Our target is a DUF1566 domain-containing protein from Pseudomonadota; the sequence used here may be one domain of it. The binder is a small helical protein of 64 residues, and every change below is made in the binder, never in the target.

Target sequence: MLPATSLRVPRLLLWSLLAGAPLHAQTATGAATPQLQLSADGSEVHDLRARLAWPRCLQGMQWRQQRCEGTPQRLSYREAQKLAQSLQQADGLRWRLPRAKELQRLRQQAAPGDEATLLPGVPGDWHWTGTAAVNAAAVNPYSYDQTGPARNRLAAQQAWAVDWATGRADGETGRANLLLVRLVRPLPAP
Starting binder: QSDKEDEEDLVILEALADYIAQAKRNGASPAKIARIRRFLERMLRKNPNPEVQRRIRELLRALQ

Predicted starting complex, target first:
Amino acid sequence: MLPATSLRVPRLLLWSLLAGAPLHAQTATGAATPQLQLSADGSEVHDLRARLAWPRCLQGMQWRQQRCEGTPQRLSYREAQKLAQSLQQADGLRWRLPRAKELQRLRQQAAPGDEATLLPGVPGDWHWTGTAAVNAAAVNPYSYDQTGPARNRLAAQQAWAVDWATGRADGETGRANLLLVRLVRPLPAP
Amino acid sequence: QSDKEDEEDLVILEALADYIAQAKRNGASPAKIARIRRFLERMLRKNPNPEVQRRIRELLRALQ
């Protein structure tokens, strides 16, 4: 048993400079964030400024255990419209396809850092909008080329879609394409 | 009602099946259940296709 040499080293009071994470000083200055609230069961994102309610899960998925489960359903434009109408009749809420600008706004509010939190599991792919090629009806009705304005027939087969990967809108998407769907409903006035 | 419209209705009914299942899990009110039932009954009257009718009747039973 070796006798321990009692070297009493005086306690060095190390005053550690704790550098707080610089993130705490970051961006406190006036970045306006849109007011988004979750519904009571967490299944919807409510945009209080636009007065819109958005499901957190894409059509074809189910909100379970605070997650979106299943695989998104891909629908033709006609199927997406019929589904919105059917849900209106079934639950009495004013379900519709979103406008292109409404989807683009939602995508901006669910920026990359927030997407996994607000809109779980959304693929970076095309979504249908209710911004139909209504301009087919606004094509010049005084054109005497009535034997086949191919533009009118093509516009009737097309609708607007938004690419979730880029936020770009395209008004020449063929209606038979099977795309993602996120329906929307208005929130009642406060 | 065309064959394409019948196929579309079957797609809609599958989406509604998921909606109904979720509504029941969440304890949907009797008024909501009655509204869904009335919608399915209207659809049953409008679409004579036997496969569509069979699927609607399955969903109506699921509501009971």

The site centres on a target helix running from Arg78 to Asp91. Arg78 and Lys82 give one end a positive charge, Leu83, Leu87 and Ala90 offer nonpolar surface, and Asp91 adds a negative charge at the far end. Beside the helix lie a strand, Gln62 to Arg64, and loop residues such as Gln59, Gly60 and Gln73. The binder covers this surface with two helices: helix 1 carries positions 5 to 25, and helix 2 carries positions 35 to 45.

The structures and the binding outcomes in this text are all calculated; none has been measured. Each step is compared with the reference, meaning the best design so far, which at first is the starting binder.

Problem: Could V11I/Q22H/R35K/R42K weaken the predicted interaction with the target? In the reference, Val11 packs against the target's Glu79, and Gln22 just reaches Gln62 and Trp63. Arg35 hydrogen-bonds to the backbone of Gln89 and lies against Ala90, Asp91 and Gly92, while Arg42 grazes Gln89.

Solution: Yes, it is predicted to weaken it, and by a wide margin. The model settles on no reliable pose, so there are no new contacts to read. All four changes are mild in character, and nothing here shows which one does the harm. The reference stays.

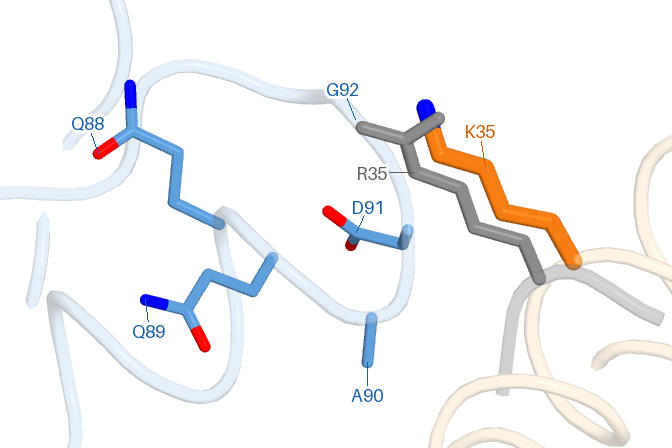
Close-up of R35K, with the old side chain in gray, the new one in orange and the target's Gln88, Gln89, Ala90, Asp91 and Gly92 in blue. Here and below, any dashes link polar atoms that lie close in one sampled model; the text counts only contacts that most of the models share.

Problem: Is the E8Q/Y19Q/R25Y/R42Y variant a stronger predicted binder than the reference? Glu8 forms salt bridges with the target's Arg78 and Lys82 and packs on Arg78 and Glu79. Tyr19 packs on Leu87 and Asp91 and hydrogen-bonds to Asp91. Arg25 hydrogen-bonds to Gln62 and lies along Arg64, a like charge. Arg42 only grazes Gln89.

Solution: No, it is predicted to be much weaker. Again no trustworthy pose emerges. One possible contributor is Y19Q, which removes an aromatic ring from beside Leu87, but the four changes come together and none can be singled out. The reference stays.

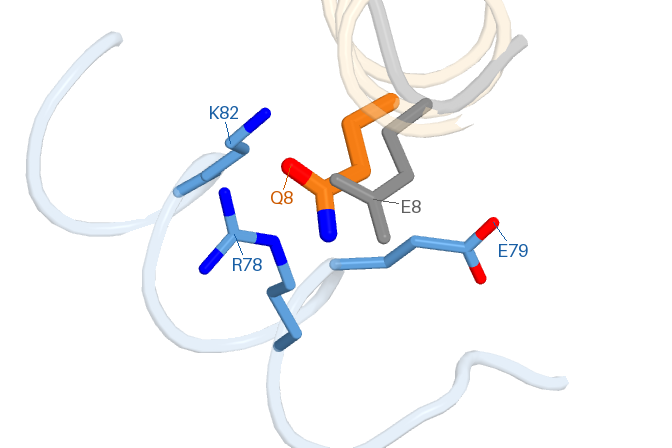
Close-up of E8Q, with the variant laid onto the earlier design's pose, near the target's Arg78, Glu79 and Lys82.

Problem: I'm curious, and would appreciate your insight, about whether F39H is predicted to leave the target bound more firmly than the reference does. Phe39, on helix 2, packs on the target's Ser86, Gln89 and Ala90.

Solution: Yes, more firmly, according to the prediction. His39 keeps all of that packing and adds hydrogen bonds to both the side chain and the backbone of Ser86. Elsewhere, Arg42 gains a hydrogen bond to Gln89. The likely reason is that histidine is a ring that is also polar, which suits a serine neighbour better than phenylalanine does. F39H is carried forward in the new reference.

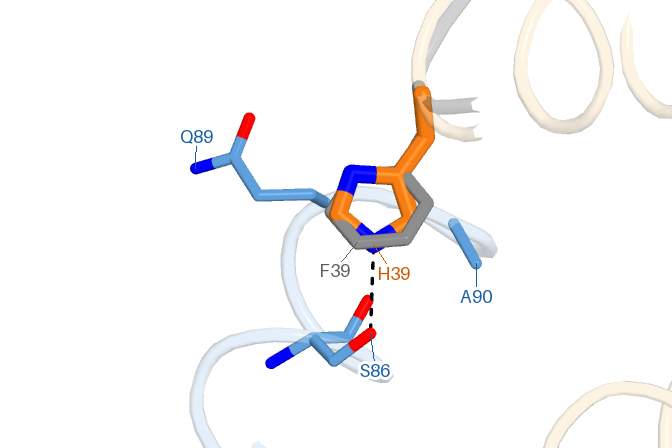
Close-up of F39H beside the target's Ser86, Gln89 and Ala90.

Problem: Give a verdict on E8N/E14R/L16A/R25K: tighter, looser, or same predicted binding? Glu8 has its salt bridges with the target's Arg78 and Lys82. Glu14 sits at the edge of Gln73, and Leu16 at the edge of Ser86, Leu87 and Ala90. Arg25 hydrogen-bonds to Gln62 and packs on Arg64.

Solution: Looser, by a large predicted margin. No dependable pose comes out, so the contacts cannot explain the result, and the four changes cannot be told apart. The reference stays.

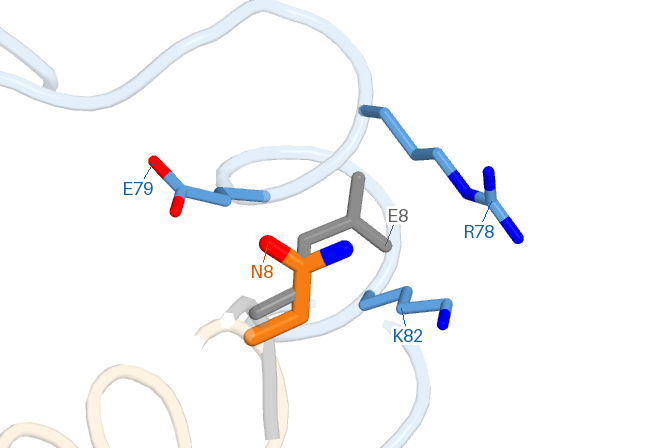
Close-up of E8N near the target's Arg78, Glu79 and Lys82.

Problem: I am working through a panel of designs and would really appreciate your view: is I12L/D18Q/R35H/I36E predicted to make the binder stick better to the target? Ile12 packs on the target's Lys82 and Leu83, and Asp18 hydrogen-bonds to and packs on Gln62. Arg35 lies against Ala90, Asp91 and Gly92, and Ile36 packs on Ala90.

Solution: No, it is predicted to make binding much worse, and the pose is once more unreliable. I36E may contribute, since it sets a charged side chain where a nonpolar one met Ala90, though the step does not isolate it. The reference stays.

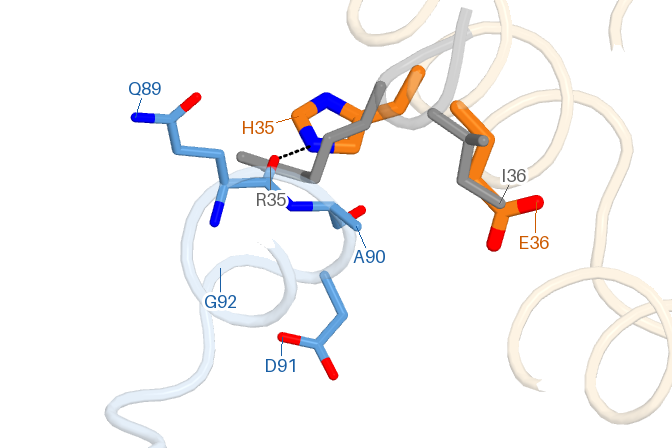
Close-up of R35H and I36E near the target's Gln89, Ala90, Asp91 and Gly92.

Problem: Is predicted complex formation with the target favoured or disfavoured by S2T? Ser2 lies in the loop before helix 1 and has no steady contact with the target.

Solution: Neither; predicted formation is about the same. Thr2 makes no steady contact either, so a small change out here has little to act on. The reference stays.

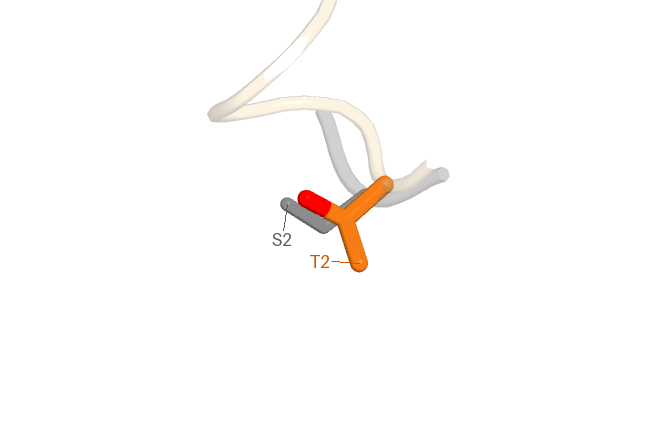
Close-up of S2T, where no target residue is close enough to be drawn.

Problem: Could E8Q/I12V/L16F/R25K weaken the predicted interaction with the target? Glu8 has its salt bridges with the target's Arg78 and Lys82, and Ile12 packs on Lys82 and Leu83. Leu16 skirts Ser86, Leu87 and Ala90, and Arg25 hydrogen-bonds to Gln62 and packs on Arg64.

Solution: Yes, it is predicted to weaken it. Gln8 still packs on Arg78 and Glu79 but loses both salt bridges. Val12 touches Glu79 as well as Lys82 and Leu83, and Phe16 now packs fully on its three neighbours. Lys25 keeps only the like charge near Arg64. Asp18 loses its contacts with Gln62, and His39 its hydrogen bond to the Ser86 backbone. The added packing probably does not repay the lost polar contacts, though no single change can be blamed. The reference stays.

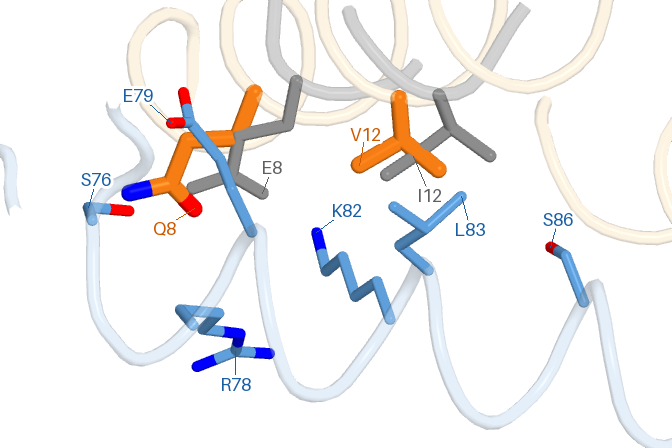
Close-up of E8Q and I12V near the target's Ser76, Arg78, Glu79, Lys82, Leu83 and Ser86.

Problem: Is the R45A variant a stronger predicted binder than the reference? Arg45, on helix 2, has no steady contact with the target.

Solution: No, the two are predicted to be about equivalent. Ala45 makes no steady contact either. Ile12 picks up packing on Glu79, and the backbone of Asp18 a hydrogen bond to Gln62, without a clear predicted gain. The reference stays.

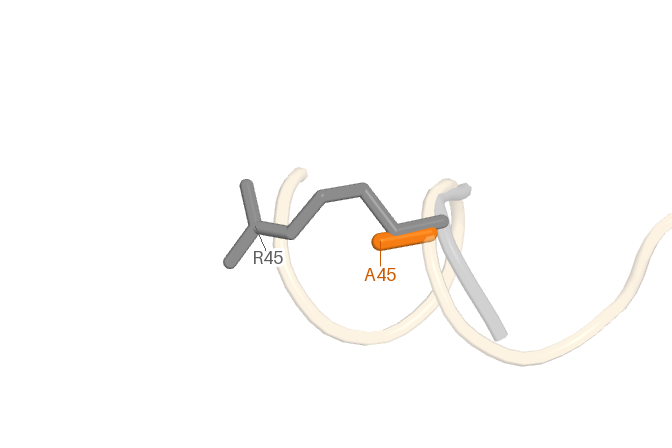
Close-up of R45A, where no target residue is close enough to be drawn.

Problem: I'm curious, and would appreciate your insight, about whether V11Y is predicted to leave the target bound more firmly than the reference does. Val11, on helix 1, packs on the target's Glu79.

Solution: No, far less firmly, by prediction. Tyr11 leaves Glu79 and packs on Gln73 and Leu75 instead. The likely reason is size: the large ring probably does not fit where the small valine did. This is a single change, so the predicted loss belongs to it. The reference stays.

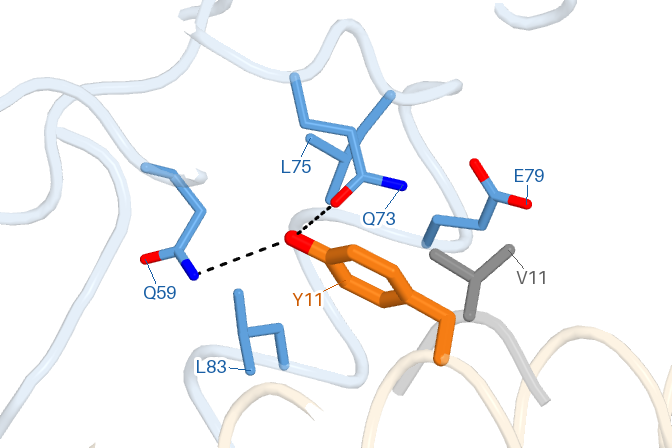
Close-up of V11Y near the target's Gln59, Gln73, Leu75, Glu79 and Leu83.

Problem: Give a verdict on E7A/A15G/D18T/Y19F: tighter, looser, or same predicted binding? Glu7 has no steady contact with the target, and Ala15 packs on Leu83. Asp18 hydrogen-bonds to and packs on Gln62, and Tyr19 packs on Leu87 and Asp91.

Solution: Tighter, by prediction. Ala7 still touches nothing, and Gly15 only grazes Gln59, Gln73 and Leu83. Thr18 gives up the hydrogen bond but packs on Gly60 and Gln62, while Phe19 adds Ala90 to its packing. Elsewhere, the backbone of Val11 hydrogen-bonds to Gln73, Ile12 reaches Glu79, and Gln22 hydrogen-bonds to the backbone of Trp63. Glu5 loses a salt bridge with Arg78, and Arg42 its hydrogen bond to Gln89. A less polar ring at 19 plausibly suits Leu87 and Ala90, but the four changes share the credit. All four join F39H in the new reference.

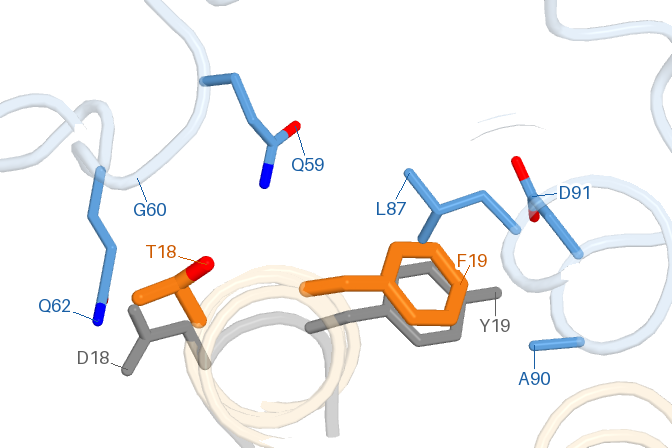
Close-up of D18T and Y19F near the target's Gln59, Gly60, Gln62, Leu87, Ala90 and Asp91.

Problem: I am working through a panel of designs and would really appreciate your view: is E5D/E8M/I12Q/F19Y predicted to make the binder stick better to the target? Glu5 now only grazes the target's Arg78, and Glu8 has its salt bridges with Arg78 and Lys82. Ile12 packs on Glu79, Lys82 and Leu83, and Phe19 on Leu87, Ala90 and Asp91.

Solution: No, it is predicted to make binding worse. Asp5 loses touch, and Met8 packs on Arg78, Glu79 and Lys82 without a charge to pair. Gln12 hydrogen-bonds to the backbone of Glu79 and Leu83 but no longer packs on Glu79. Tyr19 gains a hydrogen bond to Asp91 and loses Ala90. Asp9 also loses its salt bridge with Lys82, and Gln22 and Lys32 lose packing on Trp63 and Asp91. A polar side chain at 12 may suit Leu83 less well, but the changes are not separated. The reference stays.

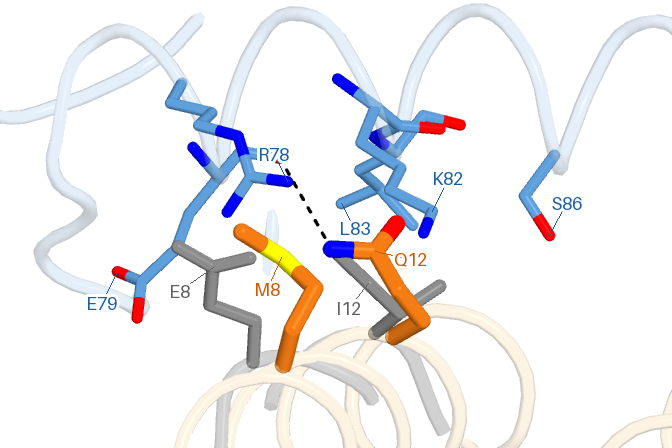
Close-up of E8M and I12Q near the target's Arg78, Glu79, Lys82, Leu83 and Ser86.

Problem: Is predicted complex formation with the target favoured or disfavoured by E8Q/T18Q/R35K/H39F? Glu8 has its salt bridges with the target's Arg78 and Lys82, and Thr18 packs on Gly60 and Gln62. Arg35 packs on Ala90, Asp91 and Gly92. His39 hydrogen-bonds to Ser86 and packs on Ser86, Gln89 and Ala90.

Solution: Disfavoured, strongly so in the prediction. Gln8 swaps its salt bridges for a hydrogen bond to Arg78, and Gln18 gains hydrogen bonds to Gln62. Lys35 keeps its packing, while Phe39 keeps the packing but loses both hydrogen bonds to Ser86. Leu16 gains packing on Ser86, Phe19 loses Ala90, and Lys32 loses a salt bridge with Asp91. Losing the polar ring at 39 probably hurts, as the F39H step suggests, but its share is unknown. The reference stays.

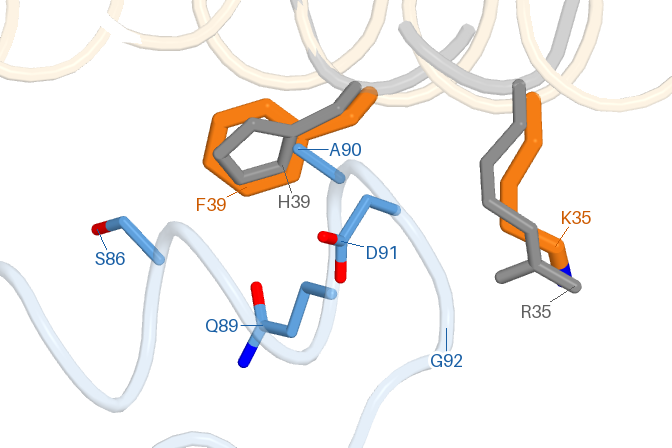
Close-up of R35K and H39F near the target's Ser86, Gln89, Ala90, Asp91 and Gly92.

Problem: Could E5D weaken the predicted interaction with the target? Glu5, near the start of helix 1, only grazes the target's Arg78.

Solution: Unlikely; binding is predicted to stay similar. Asp5 grazes Arg78 in the same way, with the same charge on a shorter side chain. Asp9 loses its salt bridge with Lys82, yet the predicted outcome hardly moves. The reference stays.

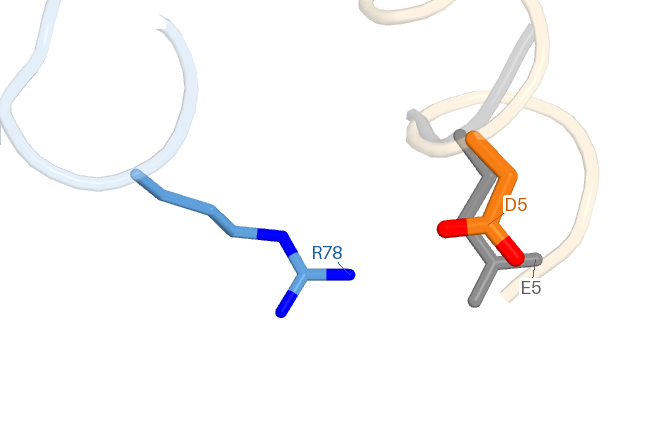
Close-up of E5D near the target's Arg78.

Problem: Is the I36V variant a stronger predicted binder than the reference? Ile36, on helix 2, packs on the target's Ala90.

Solution: No, it is predicted to be about equivalent. Val36 still packs on Ala90, and Ile12 loses its packing on Glu79. Both side chains are nonpolar and similar in size, which probably explains the small effect. The reference stays.

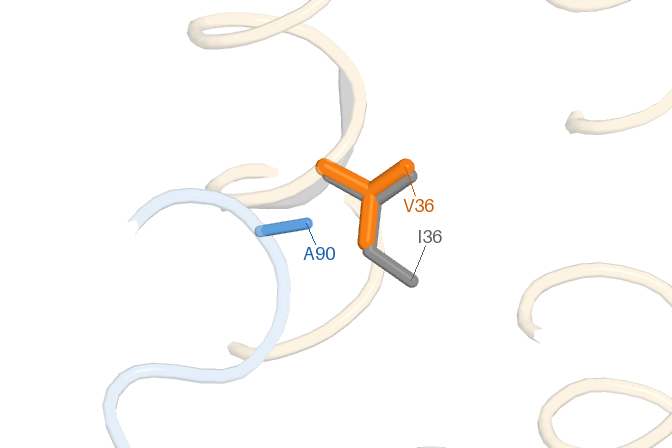
Close-up of I36V near the target's Ala90.

Problem: I'm curious, and would appreciate your insight, about whether E8I is predicted to leave the target bound more firmly than the reference does. Glu8 packs on the target's Arg78 and Glu79 and forms salt bridges with Arg78 and Lys82.

Solution: No, just about as firmly, by prediction. Ile8 loses the salt bridges but packs on Arg78, Glu79 and Lys82. Asp9 loses its salt bridge with Lys82, and Ile12 its packing on Glu79. Nonpolar packing may make up for the lost charge pairs. The reference stays.

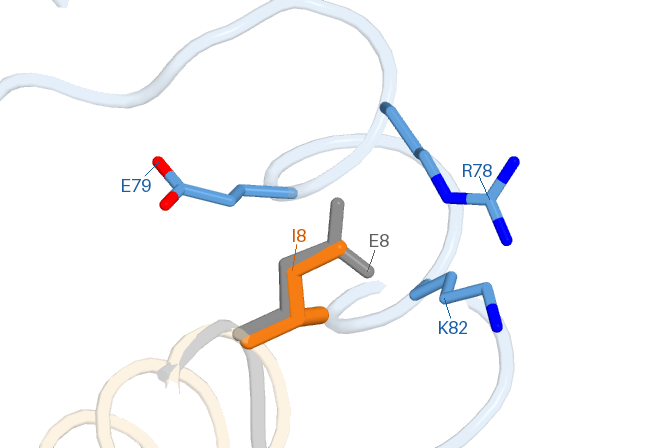
Close-up of E8I near the target's Arg78, Glu79 and Lys82.

The best design overall is therefore the starting binder with F39H and E7A/A15G/D18T/Y19F, and it is predicted to bind far better than the start.

Final binder: QSDKEDAEDLVILEGLATFIAQAKRNGASPAKIARIRRHLERMLRKNPNPEVQRRIRELLRALQ

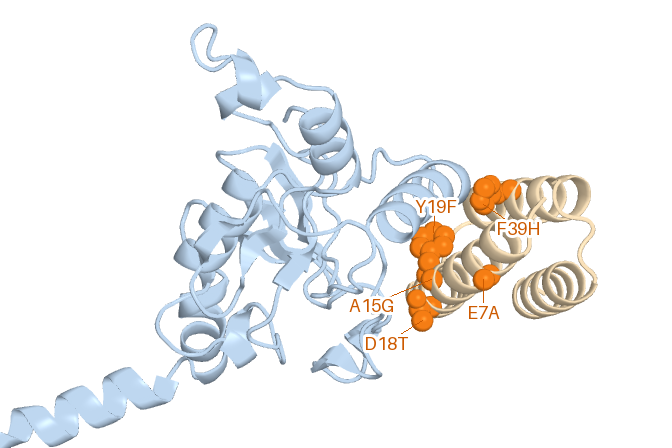
The whole final complex, with the target in pale blue, the binder in pale orange and the side chains that differ from the start as orange spheres.

What does this target want from a binder? The predictions favor a polar ring at position 39, where histidine can both pack and hydrogen-bond to Ser86; this is the clearest predicted gain, because F39H was tested alone. At 19 they lean towards an aromatic side chain, with phenylalanine in the best design, facing Leu87 and Ala90. Position 11 seems to want to stay small, since tyrosine alone carries a large predicted cost. Positions 12 and 36 look best kept nonpolar, against Leu83 and Ala90: valine is predicted to serve as well as isoleucine at 36, while the polar or charged replacements appear only in losing groups.

At position 8, glutamate pairs with Arg78 and Lys82, yet isoleucine alone is predicted to do about as well, so the charge looks useful but not essential. Glutamine, asparagine and methionine there appear only in losing groups. Arg25 and Arg35 are best left alone for now, as every group that replaced them lost in the predictions, though neither was tested singly. In the final model, Gln22 at Trp63, Asn26 at Asp41 and Lys32 at Asp91 add polar contacts that look worth keeping. Positions 2 and 45 lie away from the target and are predicted to tolerate the changes tried, so they seem to offer little to gain. Above all, the predictions favor avoiding bulk at 11 and being wary of changing several contact positions at once.